The target was a core-binding (CB) domain-containing protein from bacteria, and the binder was a nanobody of 117 residues, with each chain numbered sequentially from its first residue.

Target sequence: MSPTELERYHRLYELHLTNLTLQGKRPATIDAYSRAVRRISEFFDRSPDTLSTTDLKNFFASLISTHSWSTVKLDRSGLQFFYCHTLNY

Starting nanobody: DVQLVESGGGVVQPGGSLRLSCVASGYPVRELSMGWYRQAPGKEREKVAHIDEDGGPIYADSAKGRFTISRDESKNTVYLQMNSLRPEDTAAYYCRAVNYRRFLMYWGQGTLVTVSS

Predicted complex (target, then binder):
């Protein structure tokens, strides 16, 4: 991730947190949905706005083999929230 | 305020092994995404492996099956065990840390690895 891309990730991550708060999410949900965005960004070393549908499929294929089903479900919900509310996809 | 110091580089024959270490100071490694990058002369720096906040390892295709990344939180250190080394693994190896919660990135100064017969 370049310094410019890290700055874009920063803005999107902060928007994600703001959107979670504005929808009245509880602190535990905010933490889980925030971790979802961090985890996918760490996996690719890329800002999540640059990821394709194929990239998301590959991420979840890896996550299923390395994490519990509850983690997979939370990441799915957190990323759906992010893409819907922060990226308007 | 995070400093990364690499060690463990050297000269080794093809098929040999080396263990690289990256000691972090100023922040706990369990809260960082820690990784190894390499740069051969005349080439761009490329990712080798990294370990996320949960301790999940992620490898580049060139490293899969030969390299193992690990973390020792008590020593605030990340390791790269490199096995079955090849001449194309010759490069400067750099430790990188990213704080995805504070949006900061840090690089070590590098350690040289030379694989030659």
């Amino acid at each position: 991730m370049s310094p410019t891309e890290l700055e874009r990730y920063h803005r999107l991550y902060e928007l994600h947190l703001t959107n979670l708060t504005l929808q009245g999410k509880r602190p535990a949900t905010i933490d889980a949905y925030s971790r979802a965005v961090r985890r996918i960004s760490e996996f690719f070393d890329r800002s999540p706005d640059t990821l394709s549908t194929t990239d998301l499929k590959n991420f979840f294929a890896s996550l299923i083999s390395t994490h519990s089903w509850s983690t997979v479900k939370l990441d799915r919900s957190g990323l759906q929230f992010f893409y819907c509310h922060t990226l308007n996809y | 305020d995070v400093q990364l110091v690499e060690s463990g580089g050297g000269v080794v024959q093809p098929g040999g092994s080396l263990r690289l270490s990256c000691v972090a100071s100023g922040y706990p490694v369990r809260e960082l995404s820690m990784g190894w990058y390499r740069q051969a002369p005349g080439k761009e720096r490329e990712k080798v492996a990294h370990i996320d906040e949960d301790g999940g390892p992620i490898y580049a295709d060139s490293a899969k099956g030969r390299f193992t990344i690990s973390r020792d939180e008590s020593k605030n250190t990340v390791y790269l065990q490199m096995n079955s080394l090849r001449p194309e693994d010759t490069a400067a190896y750099y430790c990188r840390a990213v704080n995805y919660r504070r949006f900061l990135m840090y690089w070590g100064q590098g350690t040289l690895v030379t694989v030659s017969s």

The structures and the verdicts on binding that follow all came from a structure prediction model's view of the interface, and none was measured in a laboratory.

The first round tried the swap Y100I in CDR3 of the binder. Y100 lay against the target's M1, Y9, R38, S41 and E42, hydrogen-bonded to D45, and made a further hydrogen bond to Y9 through its own backbone. On this prediction, Y100I would make binding much weaker, so the running best stayed as it was. The model could not settle on a placement for the variant, which leaves no new contacts to read. A likely reason is the loss of the aromatic ring, which isoleucine cannot replace.

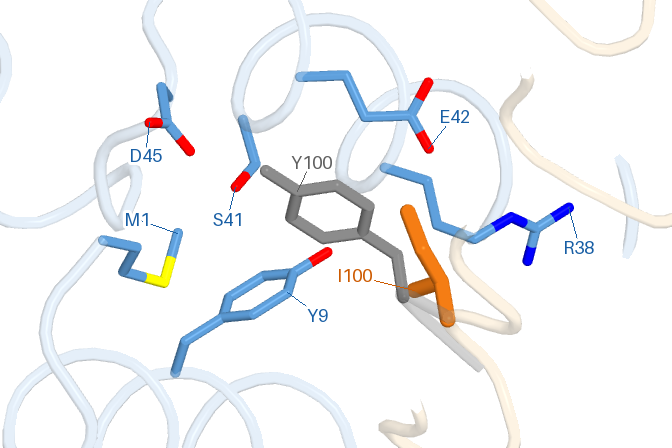
Close-up of Y100I, with the old side chain in gray, the new one in orange and the target's M1, Y9, R38, S41, E42 and D45 in blue. Dashes in these pictures mark polar contacts in a single prediction; a bond that most other predictions lack is treated as absent in the text.

The second round made the swap R96Y, also in CDR3. R96 formed a salt bridge with the target's D45, an acidic loop residue. With R96Y in place, the binder was predicted to match the running best, and the swap was not carried forward. Y96 hydrogen-bonded to D45 where the arginine had paired with it by charge. Presumably either polar partner can satisfy this acidic residue.

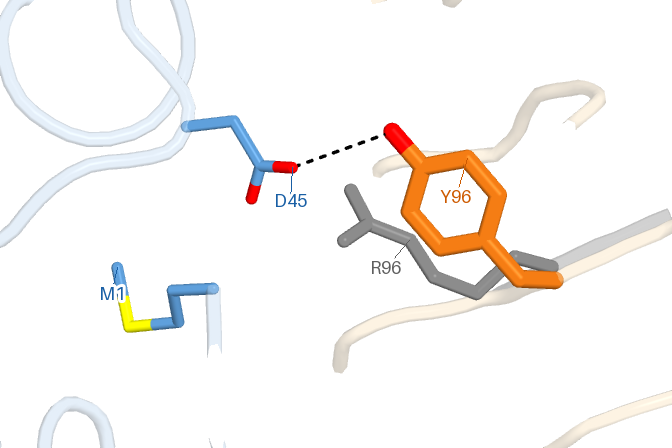
Close-up of R96Y beside the target's M1 and D45.

The third round returned to position 100 with Y100D, putting a short, acidic side chain where the tyrosine had touched five target residues and hydrogen-bonded to D45. Versus the running best, the Y100D variant was probably much the weaker binder, as the model judged it, and it was set aside. Again no dependable placement emerged. Aspartate has no ring, and its negative charge would probably sit poorly near the target's E42 and D45.

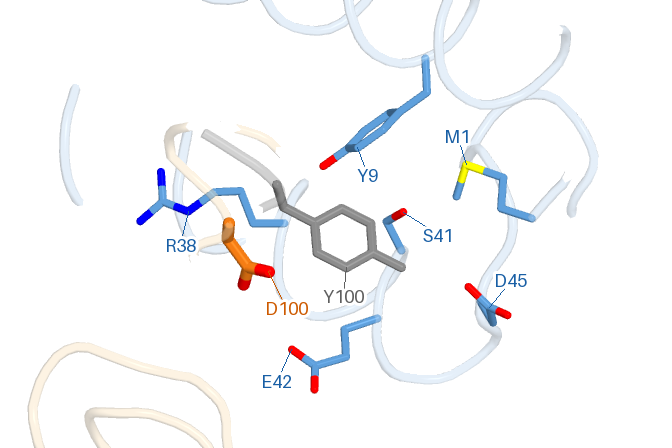
Close-up of Y100D beside the target's M1, Y9, R38, S41, E42 and D45.

The fourth round tested the opposite charge at the same place, Y100K, again giving up the tyrosine's broad contact and its hydrogen bond to the target's D45. The Y100K variant was built from the running best; toward the target, it was predicted to be by far the weaker binder, and the running best was kept. The model was unsure where the variant would sit, so contacts cannot explain the result. Lysine could in principle pair with E42 or D45, but it too lacks the ring, and that is the likelier problem.

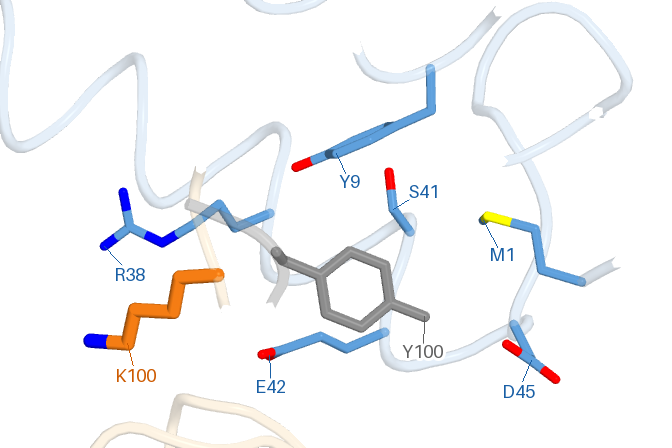
Close-up of Y100K, laid onto the earlier design's pose, beside the target's M1, Y9, R38, S41, E42 and D45.

The fifth round moved to CDR2 with the swap I58T. I58 rested against the target's F43, a greasy contact between two hydrophobic side chains. With I58T, the binder appeared, in the model, to bind the target less tightly, and the isoleucine stayed. T58 made no lasting contact with the target. Elsewhere, the binder's S33 and the backbone of E53 gained hydrogen bonds to E42, while Y37 lost its hydrogen bond to D45 and H50 its bond to the backbone of E42. Threonine is more polar than isoleucine, which probably suits it less to a phenylalanine neighbor.

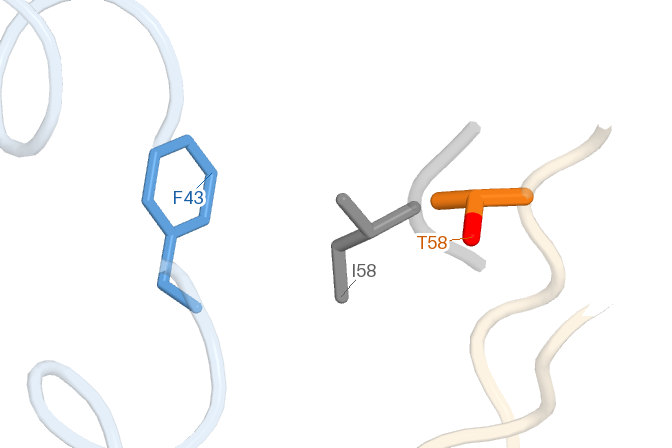
Close-up of I58T beside the target's F43.

The sixth round made the swap R101E in CDR3. R101 lay against the target's R38, so two positive charges sat close together. According to the prediction, R101E made the binder worse at holding the target, and it was not kept. E101 still touched R38, but the binder's E53 lost its salt bridge with R38 and its contact with E42, and Y100 no longer touched R38. Removing the like charges might have been expected to help; the losses nearby may have outweighed it, though the contacts give only a partial explanation.

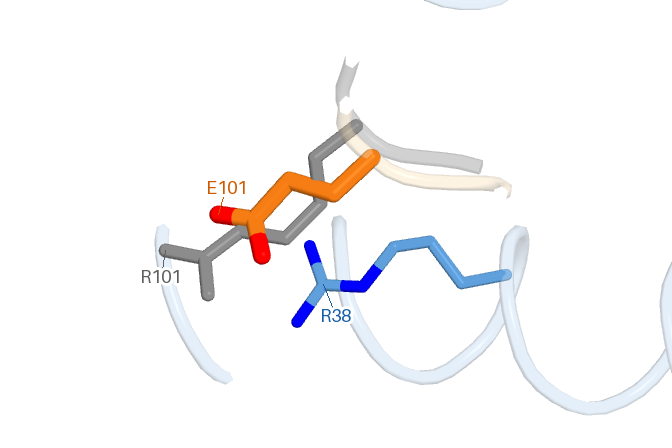
Close-up of R101E beside the target's R38.

The seventh round came back to position 96 with R96F, replacing the arginine that formed a salt bridge with the target's D45. On this prediction, R96F would make binding much weaker, so R96 remained. The model found no placement it could trust. Phenylalanine has neither a charge nor a hydroxyl to offer D45, whereas the tyrosine tried earlier had kept a hydrogen bond there; that difference is the probable reason.

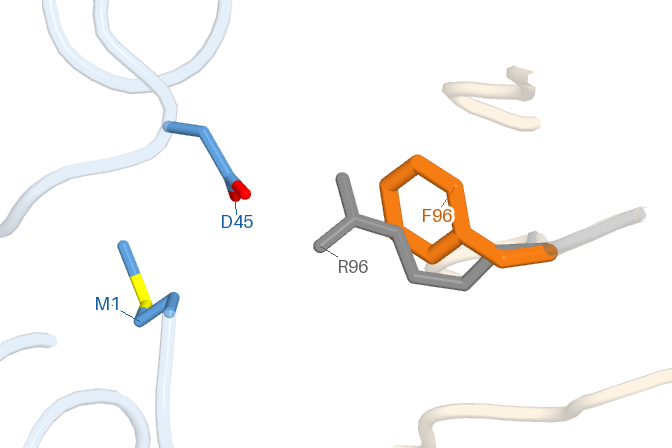
Close-up of R96F, laid onto the earlier design's pose, beside the target's M1 and D45.

The eighth round made the swap F103L in CDR3. F103 nestled against Y9, H10 and Y13, all on a helix of the target. With F103L in place, the binder was predicted to underperform the running best, which was left unchanged. L103 touched L6, E7 and H10 instead, giving up both tyrosines. The binder's D54 also lost a hydrogen bond to H67, while the backbone of E53 gained one to E42. Leucine is greasy but not aromatic, and so probably a poorer neighbor for this aromatic patch.

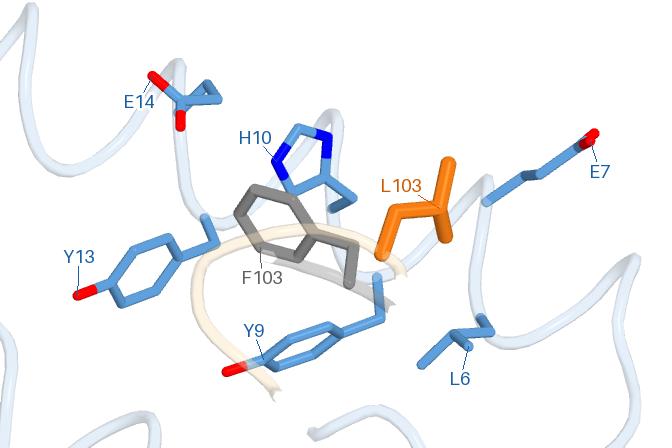
Close-up of F103L beside the target's L6, E7, Y9, H10, Y13 and E14.

The ninth round tried a branched side chain at the same position, F103I, again in place of the ring that met the target's Y9, H10 and Y13. Versus the running best, the F103I variant was probably much the weaker binder, by the model's estimate, and F103 was retained. I103 touched L6, Y9 and H10 but not Y13, and the hydrogen bond from the backbone of the binder's Y100 to Y9 disappeared. As with leucine, the missing ring is the likeliest cause.

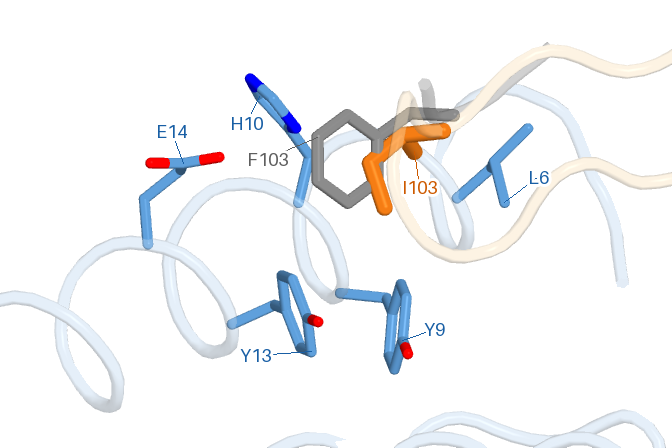
Close-up of F103I beside the target's L6, Y9, H10, Y13 and E14.

The tenth round made the swap M105Y, near the end of CDR3. M105 sat against the target's L6, one hydrophobic side chain on another. The M105Y variant was built from the running best; toward the target, it was predicted to be the weaker binder, and it went no further. Y105 still touched L6, while the binder's D54 lost its hydrogen bond to H67. The bulkier, more rigid tyrosine may fit less well, but the contacts do not settle the matter.

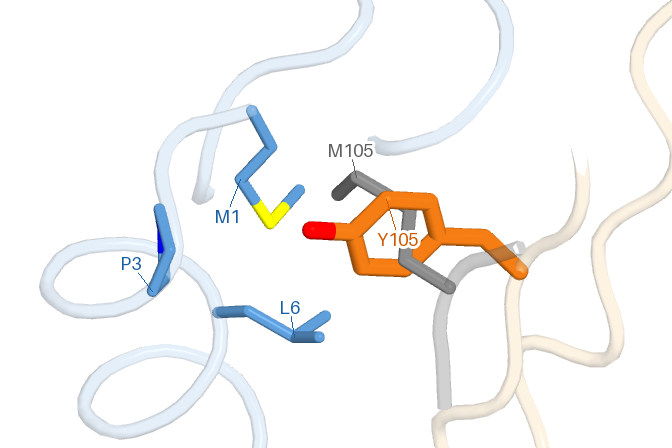
Close-up of M105Y beside the target's M1, P3 and L6.

The eleventh round put an acidic side chain there instead, M105E, replacing the same methionine against the target's L6. With M105E, the binder appeared, in the model, to bind the target far less tightly, so M105 stayed. E105 kept no stable contact with the target. Among the changes elsewhere, the binder's D52 gained a salt bridge with R35, but Y37 lost its hydrogen bond to D45 and H50 its bond to the backbone of E42. A charged group is an unsuitable partner for leucine, which probably explains much of the drop.

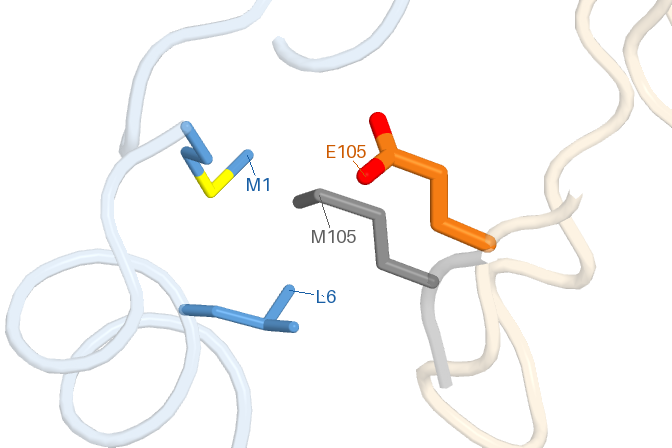
Close-up of M105E beside the target's M1 and L6.

The twelfth round made the swap D52S in CDR2. D52 touched the target's E42, placing two negative charges near each other. According to the prediction, D52S made the binder better at holding the target, and it was carried forward into the running best. S52 still touched E42. The binder's E53 lost its salt bridge with R38, and the backbone of Y100 its hydrogen bond to Y9, so the gain came despite losses. Relief of the repulsion between the two acids is the likely reason.

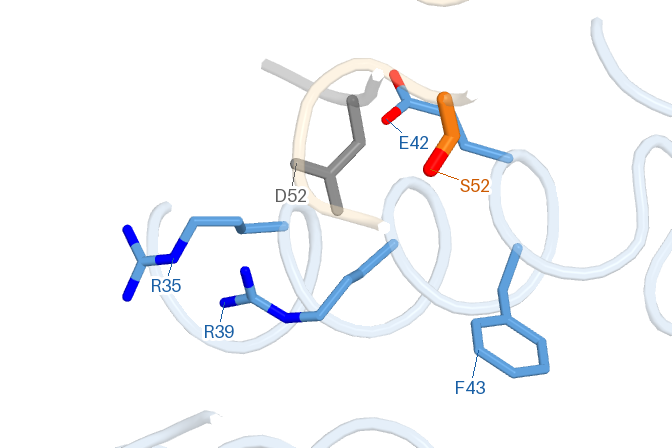
Close-up of D52S beside the target's R35, R39, E42 and F43.

The thirteenth round, now on the D52S background, tried Y100R. Y100 still lay against the target's M1, Y9, R38, S41 and E42 and hydrogen-bonded to D45. On this prediction, Y100R would make binding much weaker, and the tyrosine was kept. R100 formed a salt bridge with D45, hydrogen-bonded to S41 and touched E42, but it no longer reached M1, Y9 or R38. New polar bonds apparently could not make up for the lost ring and its wide contact.

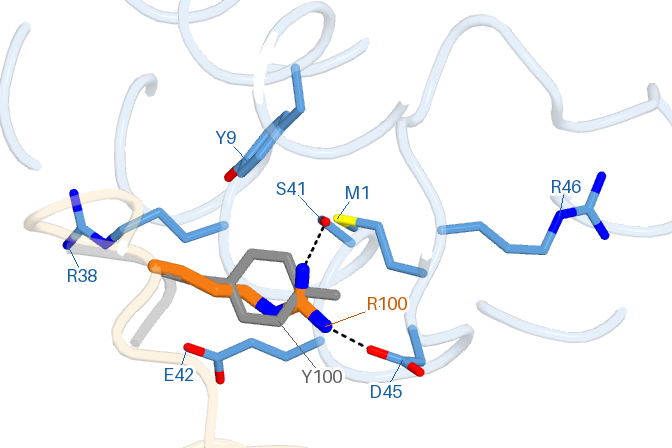
Close-up of Y100R beside the target's M1, Y9, R38, S41, E42, D45 and R46.

The fourteenth round made the swap Y100F, which removes only the hydroxyl that had hydrogen-bonded to the target's D45. With Y100F in place, the binder was predicted to outperform the running best, and the swap was carried forward. F100 kept contact with M1, Y9, R38, S41 and E42, touched D45 as well, and hydrogen-bonded to Y9 through its backbone. The ring therefore seems to matter more here than the hydroxyl, which may cost more to bury than its bond returns.

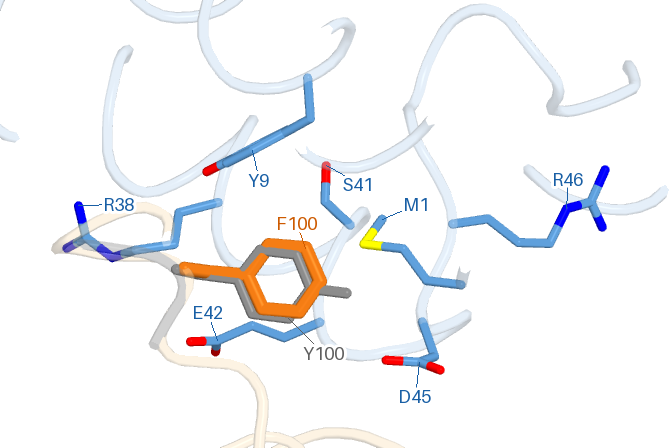
Close-up of Y100F beside the target's M1, Y9, R38, S41, E42, D45 and R46.

The fifteenth round made the swap V98A in CDR3, where V98 rested against the target's L6. Versus the running best, the V98A variant was probably much the weaker binder, according to the model, and V98 was kept. A98 held no stable contact with the target. The binder's S33 shifted its hydrogen bond from D45 to E42, Y37 exchanged one to the backbone of M1 for one to D45, and K47 lost a salt bridge with D45. Alanine is probably too small to fill the space beside L6.

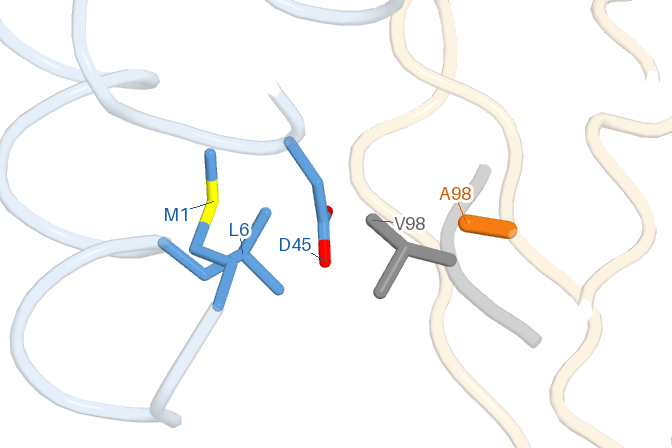
Close-up of V98A beside the target's M1, L6 and D45.

The sixteenth round made the swap F100L, replacing the ring that touched the target's M1, Y9, R38, S41, E42 and D45. The F100L variant was built from the running best; toward the target, it was predicted to be the weaker binder, and F100 remained. L100 kept its backbone hydrogen bond to Y9 but touched only Y9, S41 and E42. The binder's K47 also exchanged its salt bridge with D45 for hydrogen bonds to the backbones of E42 and F43. Leucine is hydrophobic but has no flat ring, which fits its narrower contact.

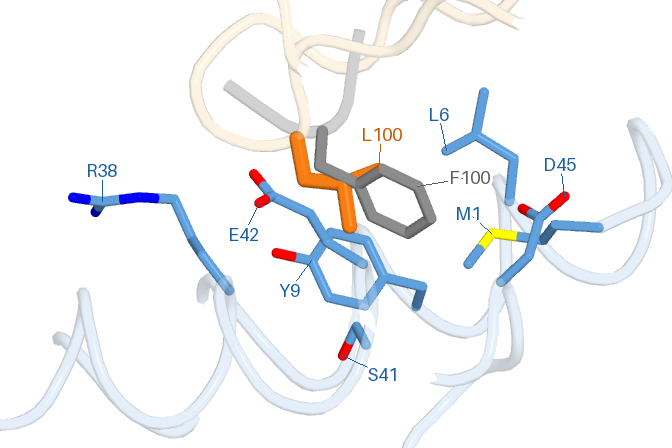
Close-up of F100L beside the target's M1, L6, Y9, R38, S41, E42 and D45.

The seventeenth round made the swap S33T in CDR1. S33 hydrogen-bonded to the target's D45. With S33T, the binder appeared, in the model, to bind the target more tightly, and the threonine joined the running best. T33 lay against D45 without the hydrogen bond, and the backbone of F100 lost its bond to Y9. Threonine's extra methyl group may give it more surface to press on the target, though the contacts alone do not clearly account for the gain.

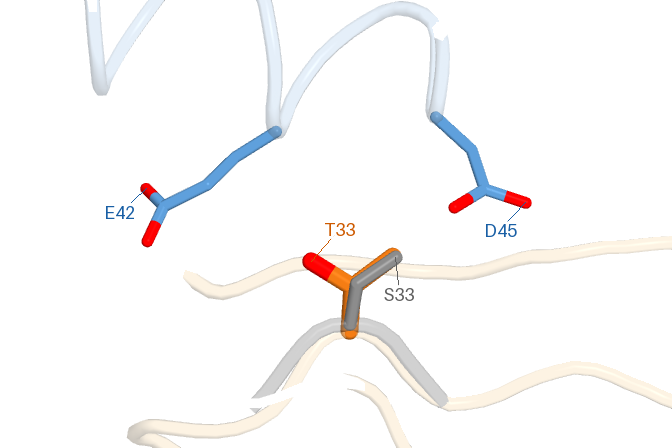
Close-up of S33T beside the target's E42 and D45.

The eighteenth round repeated F103I on this improved background, where F103 still touched the target's Y9, H10 and Y13. According to the prediction, F103I made the binder worse at holding the target, and F103 stayed. I103 met L6, Y9 and H10 and again lost Y13. The same swap had failed by a larger margin on the starting design; in both settings the loss of the ring is the plausible cause.

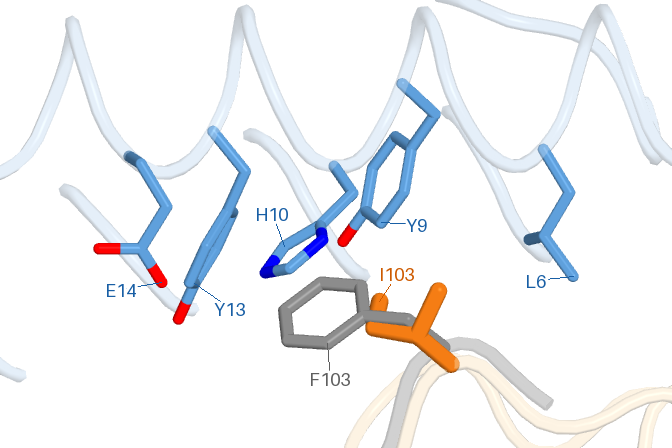
Close-up of F103I beside the target's L6, Y9, H10, Y13 and E14.

The overall best design was therefore the starting nanobody with D52S, Y100F and S33T, predicted to bind far more strongly than the start.

Final nanobody: DVQLVESGGGVVQPGGSLRLSCVASGYPVRELTMGWYRQAPGKEREKVAHISEDGGPIYADSAKGRFTISRDESKNTVYLQMNSLRPEDTAAYYCRAVNFRRFLMYWGQGTLVTVSS

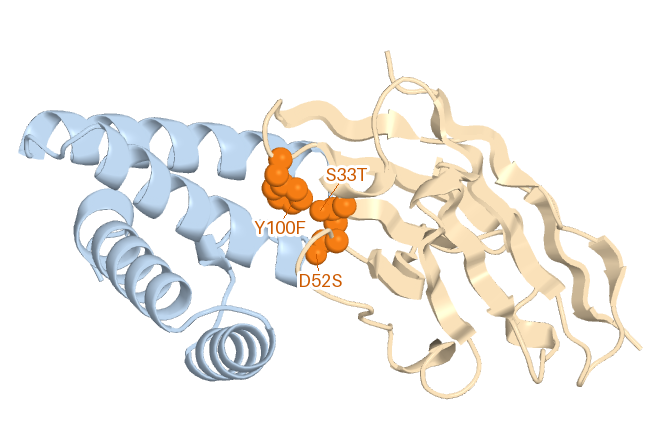
The whole final complex, with the target in pale blue, the binder in pale orange and the side chains that differ from the start as orange spheres.

Taken together, the predictions favor a binder that sets a hydrophobic CDR3 against the target's helices and keeps polar groups for its acidic edge. Position 100 carries much of the interface and calls for an aromatic ring, best without a hydroxyl: phenylalanine surpassed tyrosine, while aliphatic and charged replacements all lost ground. Position 103 likewise favors phenylalanine, beside Y9, H10 and Y13, over leucine or isoleucine. Around L6, the predictions favor valine over the smaller alanine at 98, and methionine over tyrosine or, especially, glutamate at 105. In CDR2, isoleucine at 58 suits F43 better than threonine does.

Near D45, position 96 needs a side chain that can bond to the acid: arginine and tyrosine served equally well, and phenylalanine did not. Threonine was favored over serine at 33, for reasons that remain uncertain. Beside E42, a small uncharged residue at 52 was preferred to an acid. Charge matching alone was a poor guide, however, since glutamate at 101 fared worse than arginine despite facing R38, and neither lysine nor arginine could replace the ring at 100. The binder's Y37, K47, H50 and D54 also touch the target in the final model, but they were never varied, so their importance remains open. What the predictions advise against is trading the rings at 100 and 103 for other shapes, placing charge against L6, and setting an acid beside E42.